# Fitting a nanobody to a VIT domain-containing protein

A protein surface that mixes hydrocarbon side chains, charged groups and exposed backbone poses a chemical problem. A binder must cover the nonpolar parts while giving each polar group it buries a substitute for water. The target here, a VIT domain-containing protein from Jeotgalibacillus, presents such a surface.

The target sequence, which may be one domain of the protein, is: MMNEPWFLAILDTRAYEYEHYRYSVCFINQSDEIITGIEYTAKGSIKAYNRTLSEAEERRSLGELKPQYVVEIEHIPKNGFIEDMSYTFTIRIGDRTEEITYIVPKNLSGAAYSLFDLPVVQQRGYIFPPNRPDTGVK

The starting nanobody (VHH) is: QLQLVESGGGLVQAGGSLRLSCTASGSTSNMGWFRQGPGKEREFVASIIVVNDKTYYVDSVKGRFTISRDNAKNTLYLQMNSLKSEDTAVYYCAARSENITPGYPHWGKGTRVTVSS

Here is the predicted structure of the unmutated complex.
Amino acid sequence: MMNEPWFLAILDTRAYEYEHYRYSVCFINQSDEIITGIEYTAKGSIKAYNRTLSEAEERRSLGELKPQYVVEIEHIPKNGFIEDMSYTFTIRIGDRTEEITYIVPKNLSGAAYSLFDLPVVQQRGYIFPPNRPDTGVK
Amino acid sequence: QLQLVESGGGLVQAGGSLRLSCTASGSTSNMGWFRQGPGKEREFVASIIVVNDKTYYVDSVKGRFTISRDNAKNTLYLQMNSLKSEDTAVYYCAARSENITPGYPHWGKGTRVTVSS
Repeated sequence: MMNEPWFLAILDTRAYEYEHYRYSVCFINQSDEIITGIEYTAKGSIKAYNRTLSEAEERRSLGELKPQYVVEIEHIPKNGFIEDMSYTFTIRIGDRTEEITYIVPKNLSGAAYSLFDLPVVQQRGYIFPPNRPDTGVK
Repeated sequence: QLQLVESGGGLVQAGGSLRLSCTASGSTSNMGWFRQGPGKEREFVASIIVVNDKTYYVDSVKGRFTISRDNAKNTLYLQMNSLKSEDTAVYYCAARSENITPGYPHWGKGTRVTVSS
């Protein structure tokens, strides 16, 4: 399902074998709008190459993201998704602000889509729809 | 064409320190250091994601090496402390431009570090 204007993606690439990492966590803007500001937090534990994240990270600013651009935020080793991860992005578009949460399940099990060529980046990976439990947004 | 120029290599005694520099000719999204020792395959040393300053290290250098970046100068640094003979290698700067492509398509020519006992 590639009709969201922006989304979290996990790139699955062997190019990171030199870094001992398998996955790249990215936020993709496939809309025609400029995102004038992005901040995010992450909650959960992952096994990073030289560290383990066990609590929510502080809010990090990623700046602006042009239409049809991507920002990479993290490298994850093979088997590094050791529990469910929650990524919450706060994005500004014009005068409005949106908050979006994405859930990346443990071991990537139950990922929304099979591994396929992602738009914009033209790389193999998974996409995740926003987690909207109570909004009723279609 | 993105170009990377390393400097700062040399001969140093075990236990000593050395600082490597790498200047990039254009914008980068990720930069890193790799090394190749005598008779060994090239290995990852450290990297940094430019947008959020997240850093990654191979275990053998954790606590001894520090990667950092000066955005104004488009320059990547590797501060190497408590050097060991095992750190002897050619050190390469590698980078990815703003286009997200897996791996590192751009490489410097390398700078030699020799650690003597």

Residues are numbered sequentially along each chain, not by an antibody scheme, and belong to the binder unless labelled as the target's. All structures are computed, and each effect reflects a model's assessment of the interface rather than a measurement.

The site centres on a target strand in which V70, V71 and I73 lie among the acidic E72 and E74, followed by H75. Each mutant is made from, and compared with, the best design so far, called the incumbent.

## N52Q

N52 hydrogen-bonds to the backbone of target I73 and, through its own backbone, to target R60. Lengthening it to glutamine leaves predicted stability about the same, and the starting design remains the incumbent. Q52 keeps both bonds, adds one to target Y40 and lies against target L62. The cost of ordering a more flexible side chain may offset these additions.

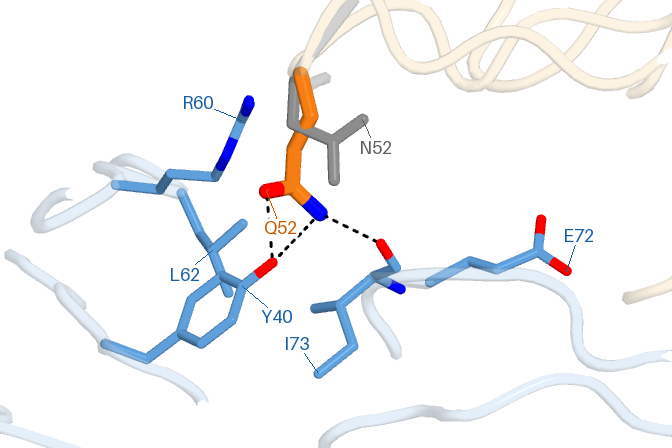
N52Q, with the old side chain gray, the new one orange, and target Y40, R60, L62 and I73 blue. These views use one predicted model apiece and draw its polar contacts as dashes; some don't hold up in repeat predictions, and the text doesn't count them.

## K54R

K54, here replaced by arginine, forms a salt bridge with target E74 near the positive target R60. The replacement is predicted to stabilize the complex and is carried forward. R54 keeps both the bridge and the like-charged neighbour, and now also packs against target E74. Its broad guanidinium group may engage the carboxylate better than lysine's amine does.

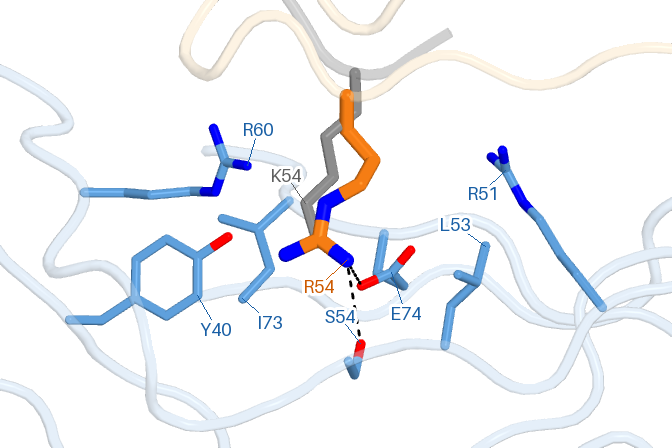
K54R beside target R51, R60 and E74.

## I49R and R96Q

I49 rests on target I73, E74 and H75, while R96 hydrogen-bonds to target Y16 and Y21 and pairs with target E72. Replacing them with arginine and glutamine, respectively, is predicted to destabilize the complex severely, so the incumbent stays. The mutant cannot be placed reliably on the target. Burying a charge at position 49 and losing a salt bridge at 96 are both plausible causes.

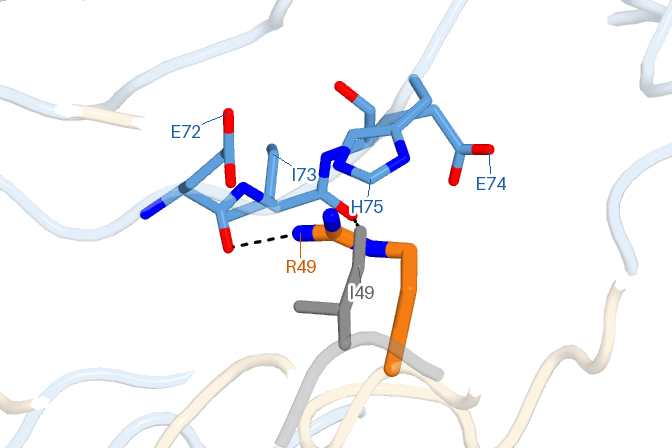
I49R with target E72, I73, E74 and H75.

## Y56G

Y56 contacts target H20, Y49 and H75 and hydrogen-bonds to the backbone of the last. Glycine here is predicted to destabilize the complex, and tyrosine is retained. G56 only grazes target Y49, suggesting that the ring's surface, the hydrogen bond or both contribute.

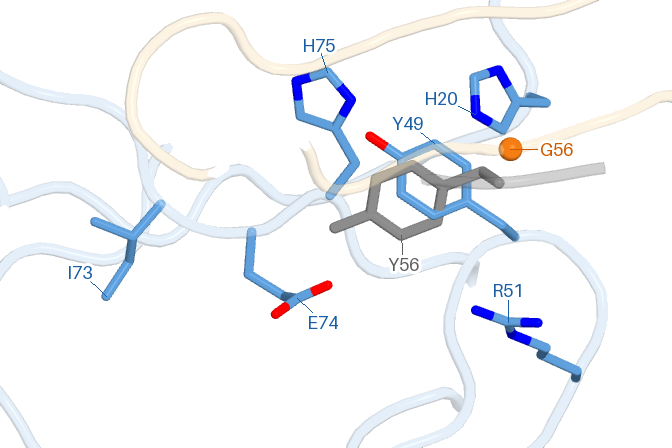
Y56G near target H20, Y49 and H75.

## N30S and I100L

N30, which only brushes target E72 and H75, becomes serine, and I100, lying on target V70 and E72, becomes leucine. A large stabilization is predicted, making this mutant the incumbent.

S30 and its neighbour S29 both hydrogen-bond to target E72. L100 extends its packing to target L11 and C26, and its backbone bonds to target Q123. Hydroxyls suit a carboxylate, and leucine, branching farther from the backbone than isoleucine, may fit the nonpolar patch better. This mutant alone cannot apportion the credit.

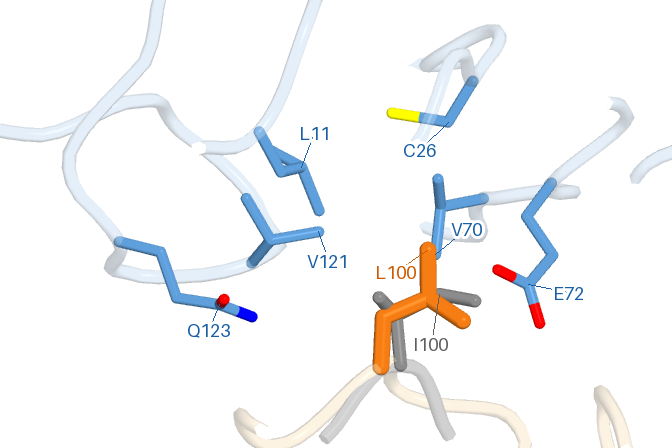
I100L among target L11, C26, V70, E72 and Q123.

## S30D

Aspartate replaces S30, a hydrogen-bond partner of target E72. The complex is predicted to be strongly destabilized, and serine stays. D30 bonds to target H75 but brings negative charge close to target E72, and S29 loses its hold on that glutamate. Repulsion between carboxylates is the likely reason.

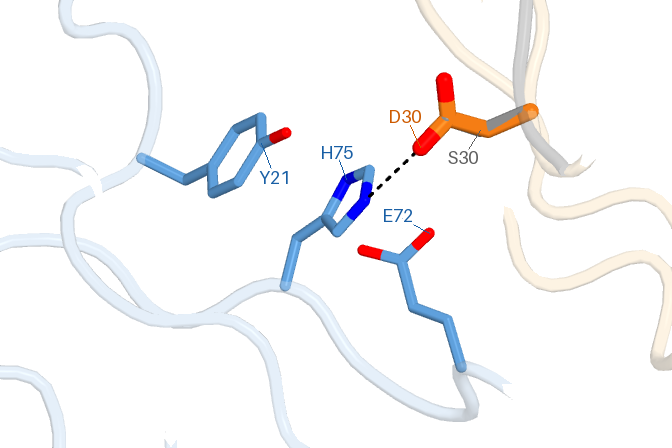
S30D with target Y21, E72 and H75.

## T55Y, P102L and Y104M

Before these replacements, the backbone of T55 bonds to target R51, P102 lies against target Q123, and Y104 meets target Y21. Together they are predicted to destabilize the complex, and none is kept. Y55 hardly reaches target R51, while L102 and M104 find no consistent partner. Any of these losses could be responsible.

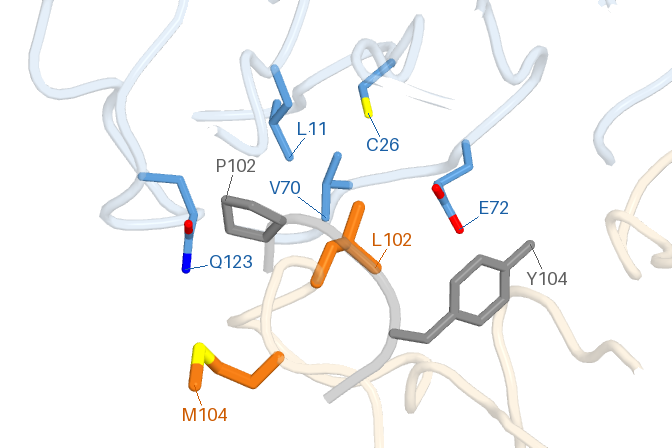
Y104M and P102L, with the old binder laid onto the new pose, and target L11, V70, E72 and Q123.

## V51A, D53G and G103P

V51 packs against target L62 and V71, D53 has no lasting target contact, and G103 skims target Y21. Changing them to alanine, glycine and proline, respectively, is predicted to stabilize the complex, and all three enter the incumbent.

The new residues' contacts do not explain the gain: A51 touches the target lightly, and G53 and P103 make no steady contact. Elsewhere, E98 now meets target Y69 and P105 meets target Y16. Because glycine frees a backbone and proline restricts it, altered loop shapes are a possible cause.

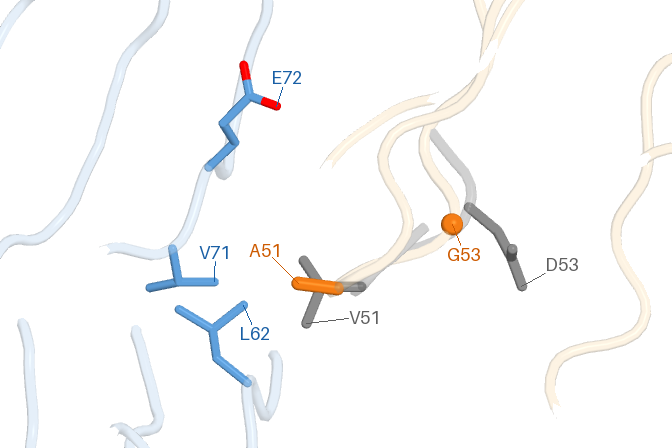
V51A and D53G with target L62, V71 and E72.

## S47H and P102A

S47, at the fringe of target H20 and H75, becomes histidine, while P102, resting on target Q123, becomes alanine. The prediction is a large destabilization, and the pair is discarded. H47 bonds to target E72 and presses on target H75, but S29 loses its bond to the former and I49 its packing on the latter. A102 scarcely reaches target Q123. Histidine may displace useful contacts, or the loop may need its proline.

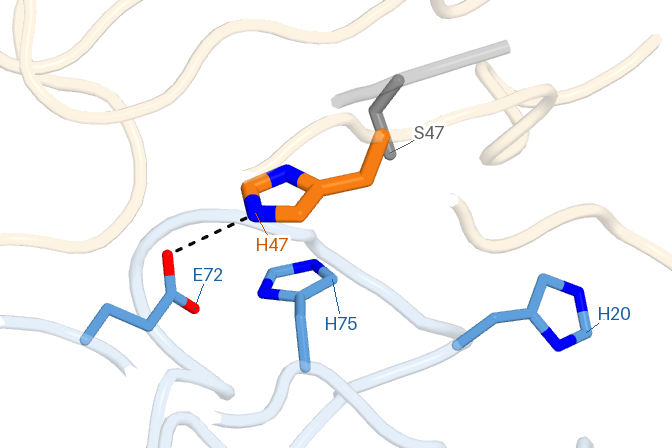
S47H beside target H20, E72 and H75.

## N52P, R96G and P102G

In the incumbent, N52 bonds to target Y40 and the backbone of target I73, R96 only brushes target T13, Y21 and Q123, and P102 contacts target Q123. These three replacements are predicted to destabilize the complex greatly and are dropped. No dependable arrangement emerges. Proline lacks asparagine's hydrogen-bonding side chain, and two glycines may loosen their loop, but the effects cannot be separated.

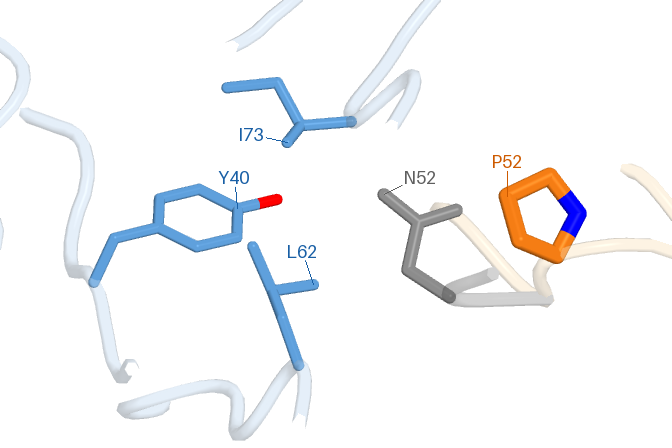
N52P with target Y40, L62 and I73.

## A51V, L100I and Y104R

This mutant restores two starting residues and adds an arginine. Beforehand, A51 lightly touches the region of target L62 and V71, L100 covers target V70 and E72, and Y104 grazes target Q123. Destabilization is predicted, so the incumbent stands. V51 regains its packing, I100 keeps leucine's contacts and adds target L11, and R104 just reaches target Y16. The contacts do not explain the loss, a reminder that more packing need not mean a better fit.

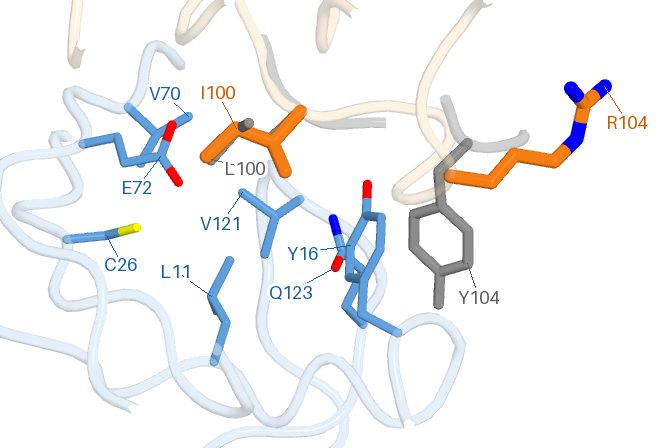
L100I and Y104R with target L11, Y16, V70, E72 and Q123.

## S30N

S30, bonded to target E72, reverts to asparagine. Predicted stability hardly moves, and serine is retained. N30 now makes the same bond and also contacts target H75, so either neutral donor appears adequate. This hints that I100L drove the earlier joint gain, although the surrounding sequence has since changed.

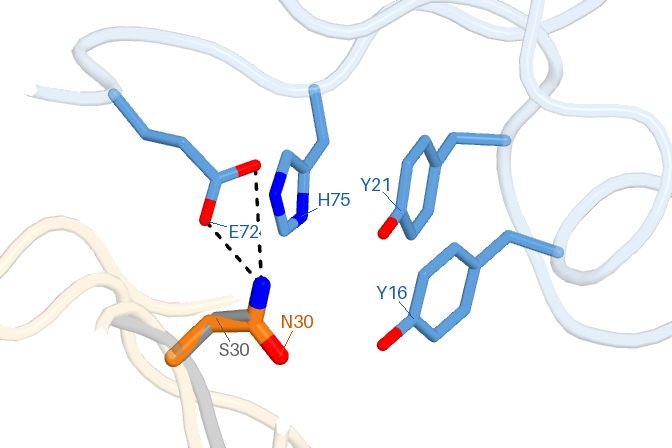
S30N near target Y21, E72 and H75.

## I49Q

I49 lies across target E72, I73, E74 and H75. Glutamine in its place is predicted to destabilize the complex sharply and is rejected. The binding geometry becomes too uncertain to assign contacts. As a single replacement, this shows that position 49 matters in its own right, probably because a hydrocarbon can cover the strand without the cost of dehydrating a polar group.

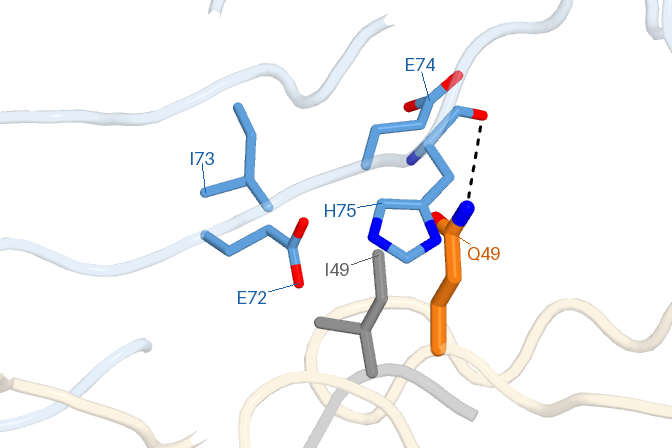
I49Q with the target strand from E72 to H75.

## I49L

Leucine replaces the same I49 over target E72 to H75. The complex is predicted to be about as stable as before, and isoleucine stays. L49 contacts the same stretch, suggesting that nonpolar bulk matters more here than the position of the branch.

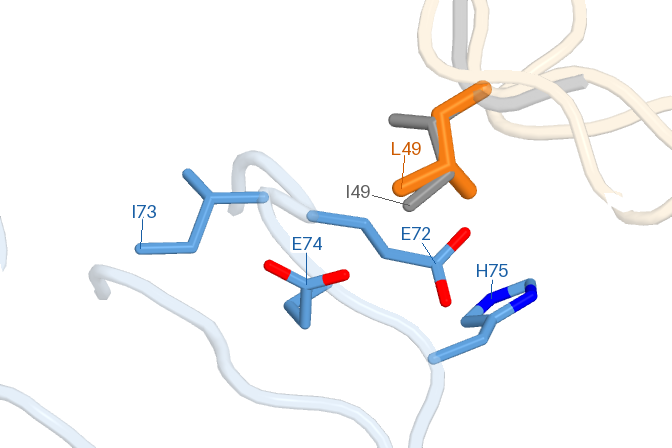
I49L against target E72, I73, E74 and H75.

## S30Q and A51L

S30 bonds to target E72, and A51 sits loosely by target S61, L62, V71 and E72. Enlarging them to glutamine and leucine brings a severe predicted destabilization, leaving the incumbent in place. No trustworthy model of the complex results. Either side chain may be too long for its space, but neither is tested alone.

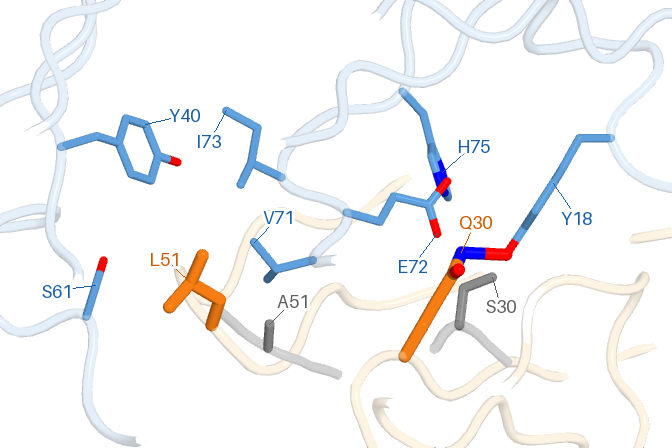
S30Q and A51L with target S61, V71, E72 and H75.

## S47D

S47, in marginal contact with target H20 and H75, becomes aspartate. This is predicted neither to stabilize nor to destabilize the complex appreciably, and is not adopted. D47 hydrogen-bonds to both histidines, which perhaps only repays the cost of stripping water from its carboxylate.

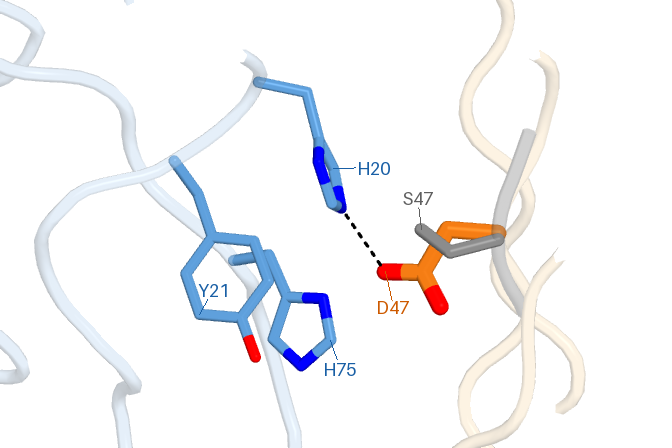
S47D beside target H20, Y21 and H75.

## L100Y

L100 packs against target V70 and E72, with its backbone bonded to target Q123. With tyrosine here, the complex is predicted to be destabilized, so leucine remains. Y100 reaches target L11 and V121 and bonds to target S24 and E72, but gives up target V70 and the backbone bond. The larger ring probably shifts the loop out of its preferred position.

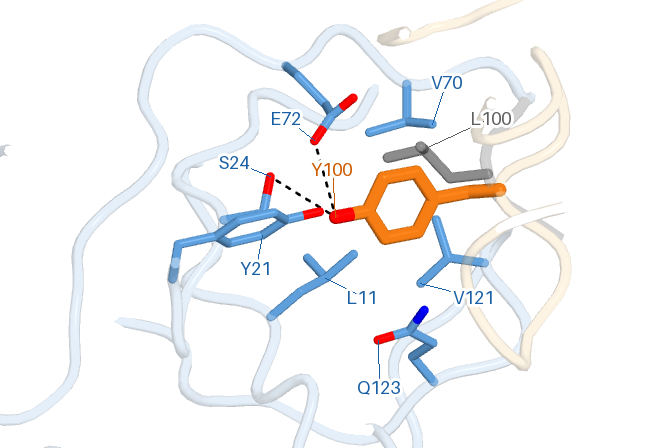
L100Y among target L11, S24, V70, E72 and V121.

## A51S

Serine adds a hydroxyl to A51, which lightly touches target S61, L62, V71 and E72. Essentially no change in stability is predicted, and alanine is kept. S51 bonds to the backbone of target E72, apparently an even trade for bonding to water.

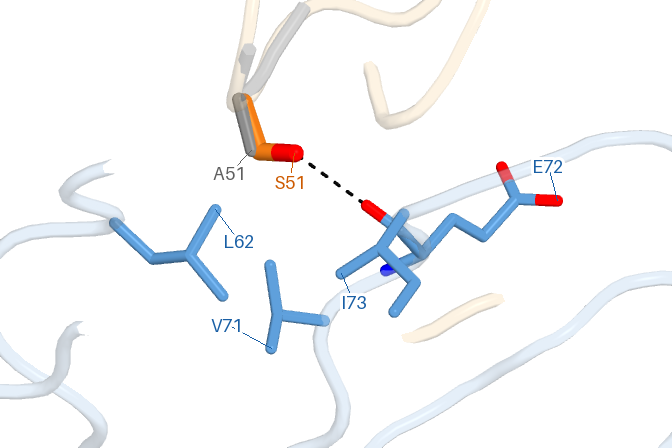
A51S near target L62, V71 and E72.

## The resulting design

The best design overall carries N30S, V51A, D53G, K54R, I100L and G103P. It is predicted to form a far more stable complex than the starting nanobody, and its interface is modelled with confidence.

Its sequence is: QLQLVESGGGLVQAGGSLRLSCTASGSTSSMGWFRQGPGKEREFVASIIVANGRTYYVDSVKGRFTISRDNAKNTLYLQMNSLKSEDTAVYYCAARSENLTPPYPHWGKGTRVTVSS

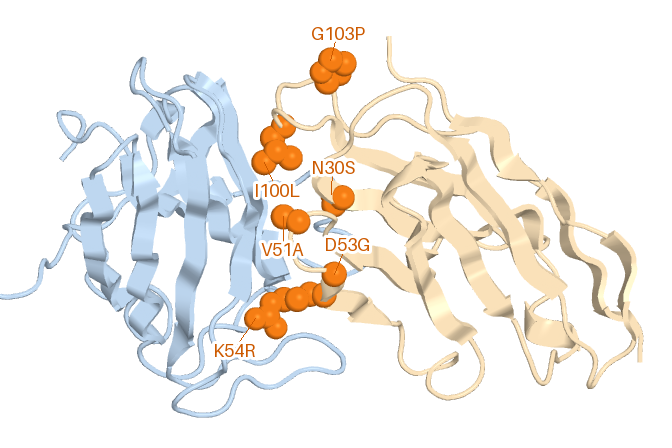
The whole final complex, with the target pale blue, the binder pale orange, and side chains that differ from the start as orange spheres.

## What this target wants from a binder

The predictions favor two aliphatic anchors on the target strand from V70 to H75. Binder position 49 accepts isoleucine or leucine. At position 100, leucine does better than tyrosine and possibly better than isoleucine.

Around these anchors, they favor arginine at 54 to pair with target E74, tyrosine at 56 against target H75, and a small neutral donor, serine or asparagine, at 30 facing target E72. Alanine or serine suits position 51. G53 and P103 are supported only in combination with A51. N52, R96 and P102 are prudent to keep, although the evidence comes from combined replacements and glutamine is tolerated at 52.

The clearest things to avoid are a polar side chain at 49, a negative charge at 30 and removal of the side chain at 56, with added bulk at 30, 47 and 51 also suspect. Extra hydrogen bonds from 47, 51 or 52 bring no predicted gain by themselves, so nonpolar fit and charge matching deserve attention first.